Target: myosin essential light chain from Scyphozoa, possibly one domain of it: MDDTLTEEEQIEEMKDCYSIFDRVGDMKVDHDRIIDVLRSLGLNPLTADVNKCLGDSKLVNTRVDFETFYGIYKQLSKTPATGSYDDMVEGLGTMDRETSGVVNSAELRLILMNIGDKMTEDLIDPILAPHEDSSHHVVYRDMIRRVMAG
Starting design, a 92-residue minibinder: ENEFFLRAQLYLKLPQVLRFFMKGKRDDDPYDERVYPRGDKDDEKRKRLRRRYRKFQRQFFVEFLLERSEGLTEEQKEKIEKLKKRLERRAR

A model of the two together, with the target as the first chain:
Amino acid sequence: MDDTLTEEEQIEEMKDCYSIFDRVGDMKVDHDRIIDVLRSLGLNPLTADVNKCLGDSKLVNTRVDFETFYGIYKQLSKTPATGSYDDMVEGLGTMDRETSGVVNSAELRLILMNIGDKMTEDLIDPILAPHEDSSHHVVYRDMIRRVMAG
Amino acid sequence: ENEFFLRAQLYLKLPQVLRFFMKGKRDDDPYDERVYPRGDKDDEKRKRLRRRYRKFQRQFFVEFLLERSEGLTEEQKEKIEKLKKRLERRAR
Repeated sequence: MDDTLTEEEQIEEMKDCYSIFDRVGDMKVDHDRIIDVLRSLGLNPLTADVNKCLGDSKLVNTRVDFETFYGIYKQLSKTPATGSYDDMVEGLGTMDRETSGVVNSAELRLILMNIGDKMTEDLIDPILAPHEDSSHHVVYRDMIRRVMAG
Repeated sequence: ENEFFLRAQLYLKLPQVLRFFMKGKRDDDPYDERVYPRGDKDDEKRKRLRRRYRKFQRQFFVEFLLERSEGLTEEQKEKIEKLKKRLERRAR
């Protein structure tokens, strides 16, 4: 959220975002769209963490009201945000053991497929191919810069 | 799949991977000191960068929703367009 806003302005903006996904107009959102509301507000939670919050509160297959959503938002917002260019470079750099500026493409693919919300090879291949060299390494600074340029 | 959609998928994914690799580091700091060194001026710079990142992520996700407009009503699309314009005005 924009921390230059008052708390009331922040809640109003959250309600605007919530209403986008409210099909009926009663300020309730289908449980499977809650992650989209969270993402529209600048959070990037794991799908499993969102599903756990919904399951623990018996909200699966329900339409969630805003007050309940706000509790979920506050809980999930406690996780530190990481996602700056420098964050991504440092994190992927842990795989760059020789500090060469590249990481093994096969290893990166396995991590993308198995960590967090898993990606399929069909999604990974076209994303990585432009950044993969003839030795099957990825210049990760260039890849991250390309991803974040929009 | 278009290039913007593919970039959006990776953009949403990378922070999740980074949390995995950075687990066990400074967990008591909501702002990562390794990227944003401590200091009065550095604290304000770090807060500004985090605000810019959150605004960028919101704008990026809003574009993602519009690119995947299947299953959205015309009213929903109008609300998303309105949000997009508001976020663009605040970014400037």

Every structure and every effect on binding described here was computed from models, and none has been tested in the laboratory.

## Design 1: L18R/Q76F

What L18R/Q76F produced, where the target is concerned, was weaker predicted binding. Residue 18 sits in the binder's first helix and residue 76 in its third. Neither the starting design nor this variant could be placed on the target with confidence, so there were no contacts to compare. L18R swapped an oily side chain for a long, charged one, while Q76F did the reverse, trading a polar amide for an aromatic ring. One possible reason is that a charge at 18 was poorly tolerated, but the pair was not separated. The starting design remained the running best.

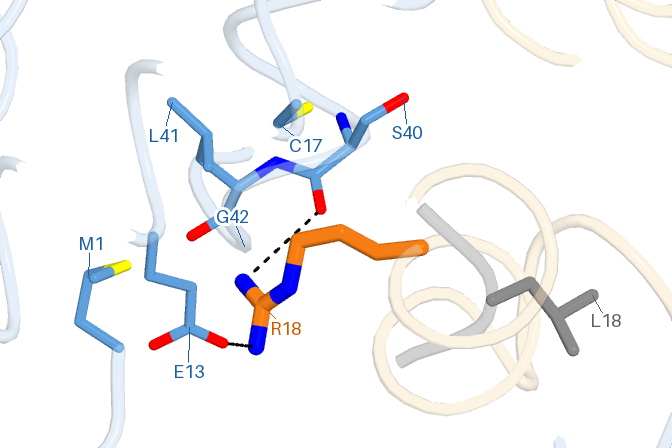
L18R, with the old side chain in gray, the new one in orange and target residues M1, E13, C17, S40, L41 and G42 in blue; the old binder is laid onto the new pose. Only one of the repeated predictions is pictured each time, with dashes for its possible hydrogen bonds; the description keeps to bonds found in a majority of the models.

## Design 2: R34Q/F56W/Q57A/L83V

Given R34Q/F56W/Q57A/L83V, the model expected diminished binding. R34Q removed a positive charge from a loop. In the second helix, F56W enlarged an aromatic side chain and Q57A cut an amide back to a methyl group. In the third, L83V shortened an oily one. The binder's position on the target was again uncertain before and after, so the loss could not be traced to a contact or assigned to any one of the four. All were dropped.

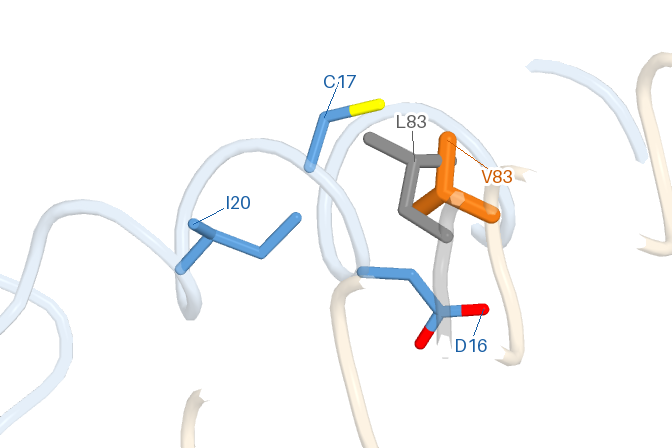
L83V, shown with target residues D16, C17 and I20.

## Design 3: K25L/K79S

Set against the running best, the K25L/K79S variant was predicted to bind more weakly. Both substitutions removed a lysine: K25, in a loop, became oily, and K79, in the third helix, became a short polar serine. No dependable contacts were available for either version. The loss of positive charge may have mattered, since this target carries many acidic residues, but that is only an inference. The starting design was kept.

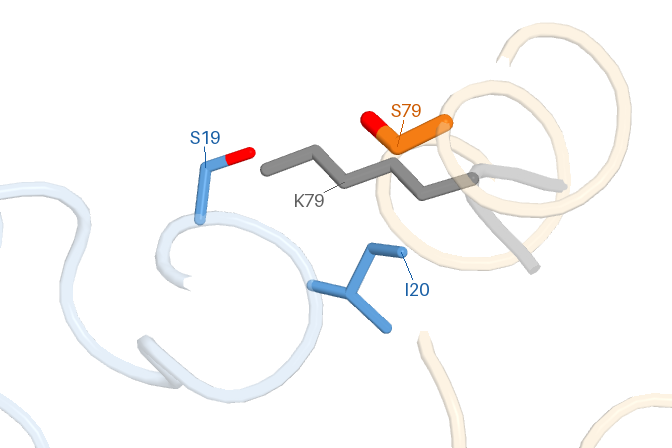
K79S, shown with target residues S19 and I20.

## Design 4: K13I/F61I

The K13I/F61I change seemed to hurt predicted binding. In the first helix, K13I exchanged a charged, flexible side chain for a branched, oily one. In the second, F61I replaced an aromatic ring with a smaller aliphatic group. With no trustworthy placement of either design, the contacts explained nothing, and either substitution could have been responsible. Neither was carried forward.

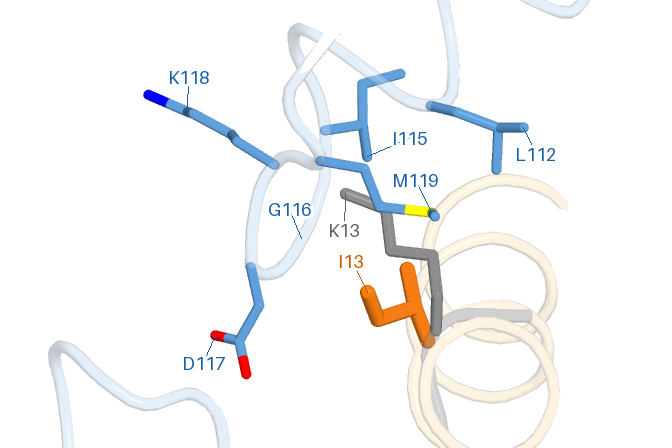
K13I, shown with target residues L112, I115, G116, D117, K118 and M119.

## Design 5: L14R/R19K/D29S/R90F

L14R/R19K/D29S/R90F was expected to weaken binding. R19K was the mildest of the four, preserving a positive charge in the first helix. L14R, in the same helix, put a charge where there had been an oily side chain. D29S neutralized an acid in a loop, and R90F turned a charged residue near the end of the third helix into an aromatic one. L14R was the sharpest change in character and may have contributed, but the modeled complex was too uncertain to show it. The running best did not change.

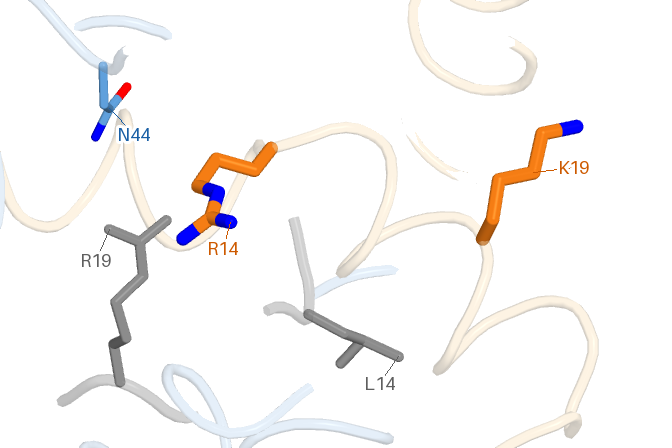
L14R and R19K, shown with target residue N44; the old binder is laid onto the new pose.

## Design 6: R51H/R90N

What R51H/R90N produced, where the target is concerned, was nearly unaltered predicted binding. Both substitutions reduced positive charge, R51H in the second helix and R90N in the third. Neither side chain could be assigned a reliable contact before or after. The result suggests that the two arginines, in this context, were not decisive, although opposing effects could have canceled. The starting design stayed in place.

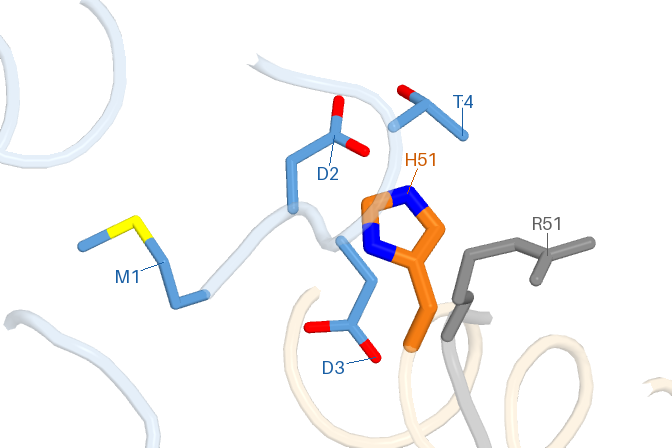
R51H, shown with target residues M1, D2, D3 and T4.

## Design 7: R7E/L18K

Given R7E/L18K, the model expected binding to be diminished. Both residues lie in the first helix. R7E reversed a charge, and L18K put a positive charge on a position that had been oily. Contacts were again unavailable. L18 had also been replaced by a charged residue in L18R/Q76F, with the same direction of result, so the two designs together hint that position 18 prefers an oily side chain. Each had a second substitution, so the hint is not proof. Both changes were discarded.

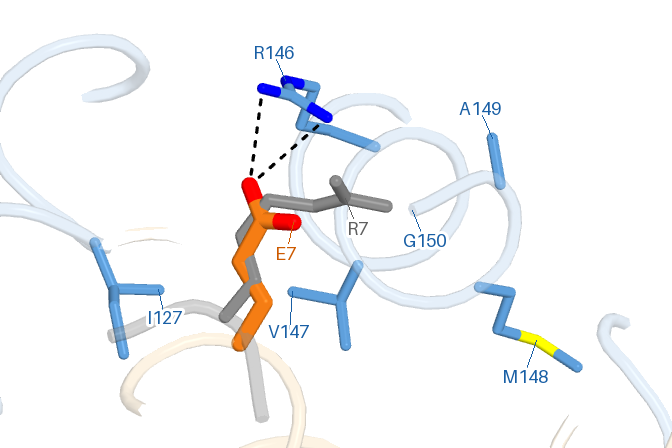
R7E, shown with target residues I127, R146, V147, M148, A149 and G150.

## Design 8: K79H/R90N

Compared with the running best, the K79H/R90N variant was predicted to bind more weakly. Here the comparison with earlier designs is more useful than the contacts, which remained unresolved. R90N had been nearly neutral beside R51H, which shifts suspicion toward K79H. K79S had also appeared in a weaker pair. A plausible inference is that the long, charged lysine suits position 79 better than a shorter side chain does. The starting design was retained.

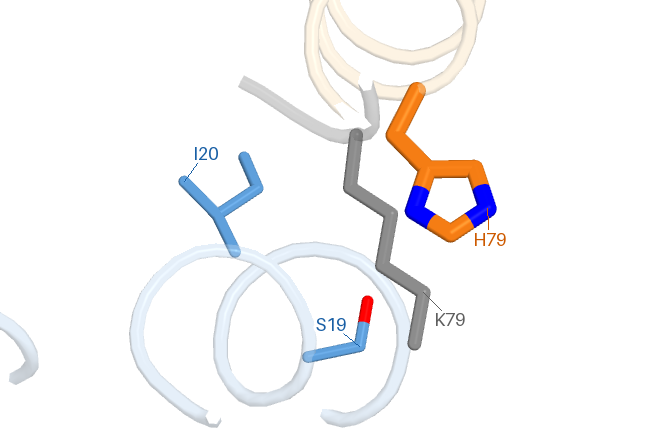
K79H, shown with target residues S19 and I20.

## Design 9: K13N/Y53Q

The K13N/Y53Q change seemed to help, and the predicted gain was large. This variant had contacts that could be read: N13, in the first helix, packed against the target's M119, while Q53, in the second, only lightly touched T82, G83 and S84. The starting design offered no reliable contacts for comparison. A compact polar side chain may suit position 13, where oily isoleucine had been part of a weaker pair. The contribution of Y53Q could not be separated. Both substitutions were carried forward.

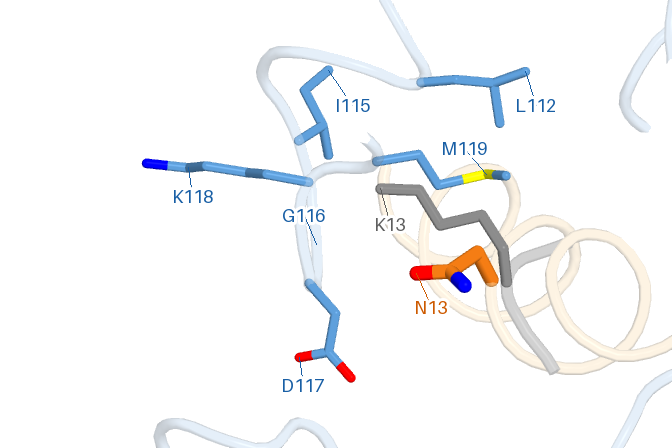
K13N, shown with target residues L112, I115, G116, D117, K118 and M119.

## Design 10: Y11F/Y31F/Q57N/E63K

Y11F/Y31F/Q57N/E63K was expected to improve binding. In the first helix, F11 kept the contacts Y11 had made with M88 and M148, lost V147 and gained G83. In the second, Q57 had packed on G42 and T82 and hydrogen-bonded to the backbone of L43; N57 instead bonded to the backbone of G42 and T82 while still packing on G42. Farther along that helix, E63 had made no steady contact, but K63 hydrogen-bonded to the backbone of G150. Position 31, in a loop, had no steady contact either way. The new polar contacts may have helped, but credit cannot be divided among the four. All became part of the running best.

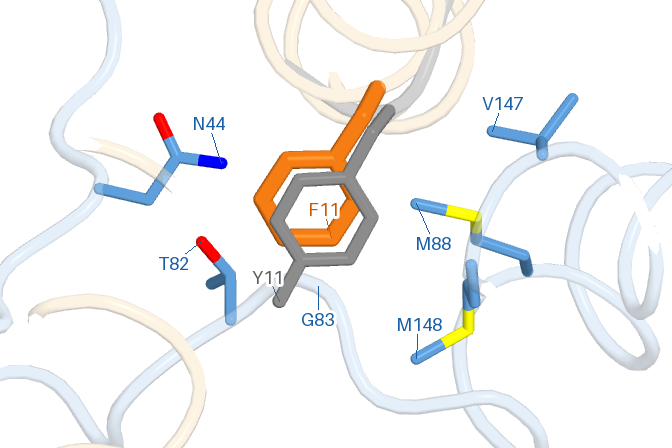
Y11F, shown with target residues N44, T82, G83, M88, V147 and M148.

## Design 11: K47R/I80Q

What K47R/I80Q produced, where the target is concerned, was far weaker predicted binding. K47, in the second helix, had made no steady contact, and arginine preserved its charge. I80, in the third helix, had packed on the target's I20. With both changes, the model no longer placed the binder confidently. Putting a polar amide where two oily side chains had met is the likelier cause, though the pair was not split. The running best was unchanged.

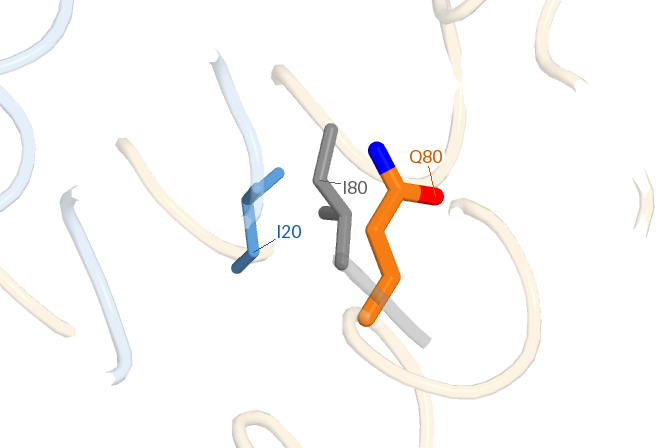
I80Q, shown with target residue I20.

## Design 12: L10F/Q16Y/N57T/R68K

Given L10F/Q16Y/N57T/R68K, the model expected diminished binding. F10, in the first helix, kept all of L10's contacts with L112, M119, I127 and V147 and added L128 and M143. Y16 still packed on L46, as Q16 had. The losses lay elsewhere: T57 no longer hydrogen-bonded to the backbone of G42 and T82, and K68, in a loop, lacked R68's salt bridge with D36. Those lost polar contacts may have outweighed the added packing. None of the four was kept.

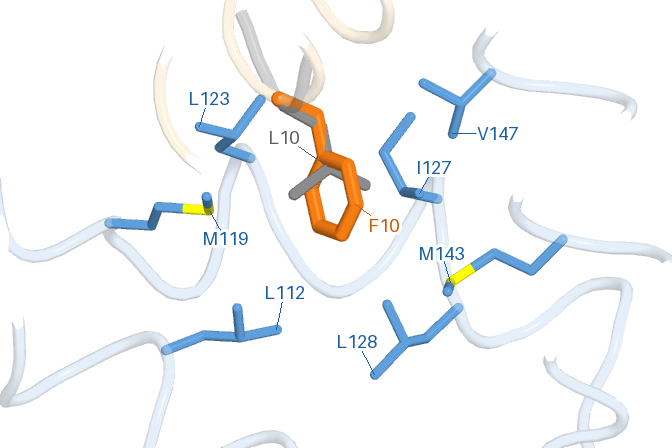
L10F, shown with target residues L112, M119, L123, I127, L128, M143 and V147.

## Design 13: R50Q

Against the running best, the R50Q variant was predicted to bind tighter. R50, in the second helix, had only grazed P80. Q50 packed on P80 and A81 and hydrogen-bonded to the backbone of A81. Nearby, Q53 gained a hydrogen bond to the backbone of G83, while R51 exchanged its salt bridge with D2 for packing on D3 and T4. As the only substitution, R50Q earned the predicted gain; a neutral amide probably fits beside this exposed backbone better than a charged arginine. It was carried forward.

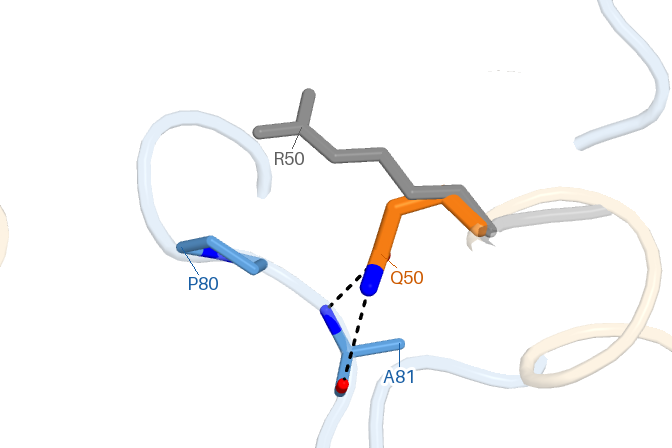
R50Q, shown with target residues P80 and A81.

## Design 14: L10Q

The L10Q change seemed to hurt predicted binding badly. L10 had packed on L112, M119, I127 and V147, an oily cluster on the target. Q10 kept only M119. The neighboring L6 also lost its packing on L123 and I127. This was a single substitution, so the penalty belongs to it, and the likely reason is that a polar amide is a poor partner for oily side chains. Leucine was retained.

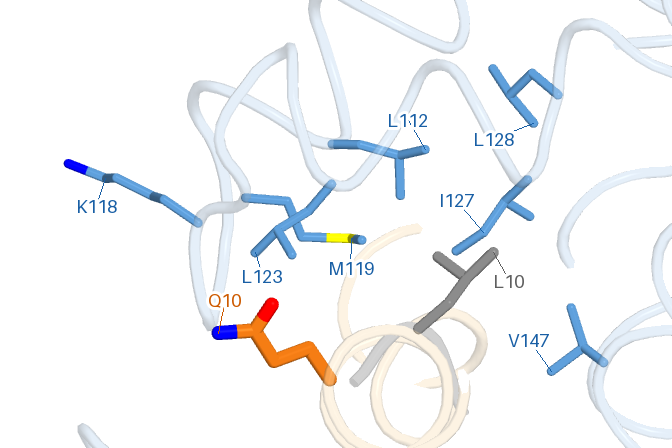
L10Q, shown with target residues L112, K118, M119, L123, I127, L128 and V147.

## Design 15: A8Y/V62F

A8Y/V62F was expected to improve binding. Neither original residue had made steady contact. Y8, in the first helix, brushed R39, and F62, in the second, packed on S40. Elsewhere, F11 reached N44, F61 packed on F21 and K47 packed on D3, while Q53 lost a hydrogen bond to the backbone of T82. The larger aromatic side chains may have added contact surface, but their separate effects are unknown. Both were carried forward.

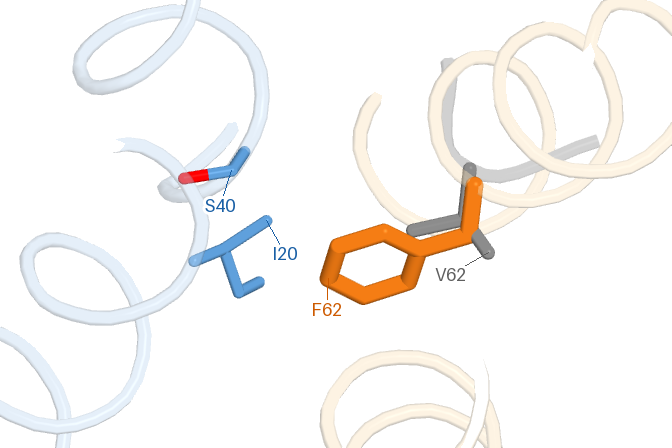
V62F, shown with target residues I20 and S40.

## Design 16: L65H

What L65H produced, where the target is concerned, was almost unaltered predicted binding. L65, in the second helix, had packed on F21, and H65 made no steady contact. F11 also lost N44 and G83, while L10 gained M143 and L14 gained L92. These gains may have offset the losses, suggesting that the L65 contact was not essential. The running best kept leucine.

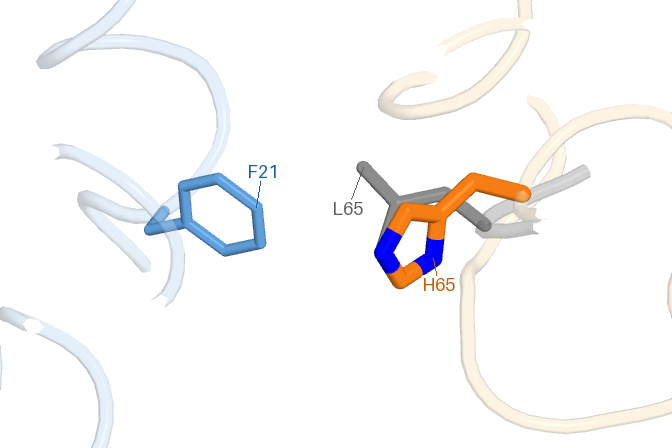
L65H, shown with target residue F21.

## Design 17: L10V

Given L10V, the model expected binding to be about unaltered. V10 gave up L112 but still packed on M119, I127 and V147. Valine is smaller than leucine yet equally oily, which probably explains why it was tolerated where glutamine was not. The substitution was not adopted.

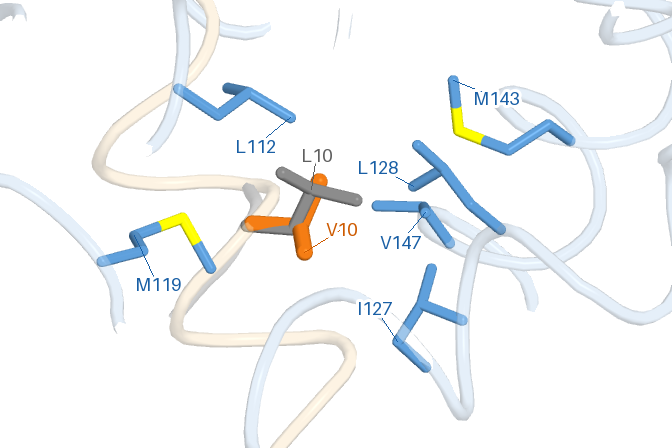
L10V, shown with target residues L112, M119, I127, L128, M143 and V147.

## Design 18: Q16G/F31W/R54M/F62T

The Q16G/F31W/R54M/F62T variant and the running best were predicted to bind about equally. G16 only skimmed L46, where Q16 had packed. W31 added T79 to the existing contact with P80. M54 kept its packing on M1 and G42 but lost R54's hydrogen bond to Y73, and T62 lost F62's contact with S40. The contacts do not settle why these changes balanced. None was carried forward.

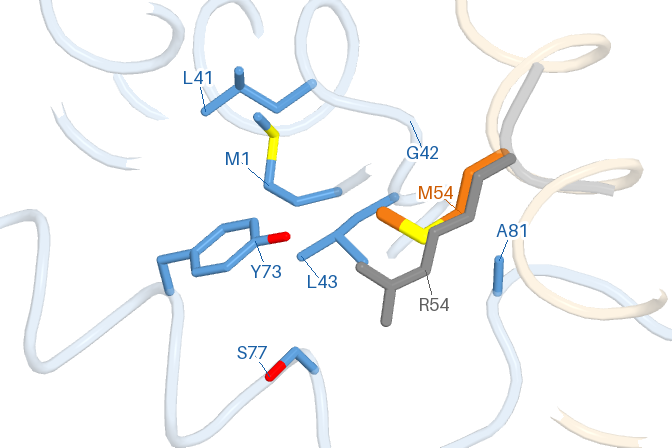
R54M, shown with target residues M1, L41, G42, L43, Y73, S77 and A81.

## The best design and what this target wants

The best predicted design was A8Y/V62F, built on the earlier gains K13N/Y53Q, Y11F/Y31F/Q57N/E63K and R50Q: ENEFFLRYQLFLNLPQVLRFFMKGKRDDDPFDERVYPRGDKDDEKRKRLQRRQRKFNRQFFFKFLLERSEGLTEEQKEKIEKLKKRLERRAR

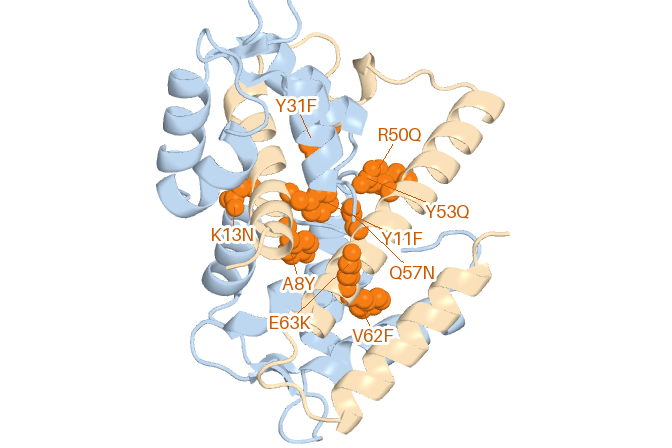
The whole final complex, with the target in pale blue, the binder in pale orange and the side chains that differ from the start as orange spheres.

The predictions favor an oily face on the first helix. L6, L10, F11, L14, V17, L18 and F21 met target residues such as M88, L112, I127 and V147. Position 10 gives the clearest lesson: leucine or valine served, while glutamine was heavily penalized. Charges at 14 and 18 appeared only in weaker designs, always with other changes, so avoiding them is sensible but less certain.

Polar side chains earned their place beside exposed backbone. Q50 is the best supported; N13 and N57 also hydrogen-bonded to target backbone, but their gains came in groups. On the third helix, the predictions favor keeping I80 oily against I20 and K79 long and charged beside S19, again with some doubt from paired changes. Arginines at 58 and 86 formed salt bridges with the acidic E13, and R86 also with D16, though neither arginine was varied.

Not every contact deserves protection. Losing the one from L65 cost almost nothing, and the contacts of Q16, R54 and F62 were altered together without a clear predicted penalty.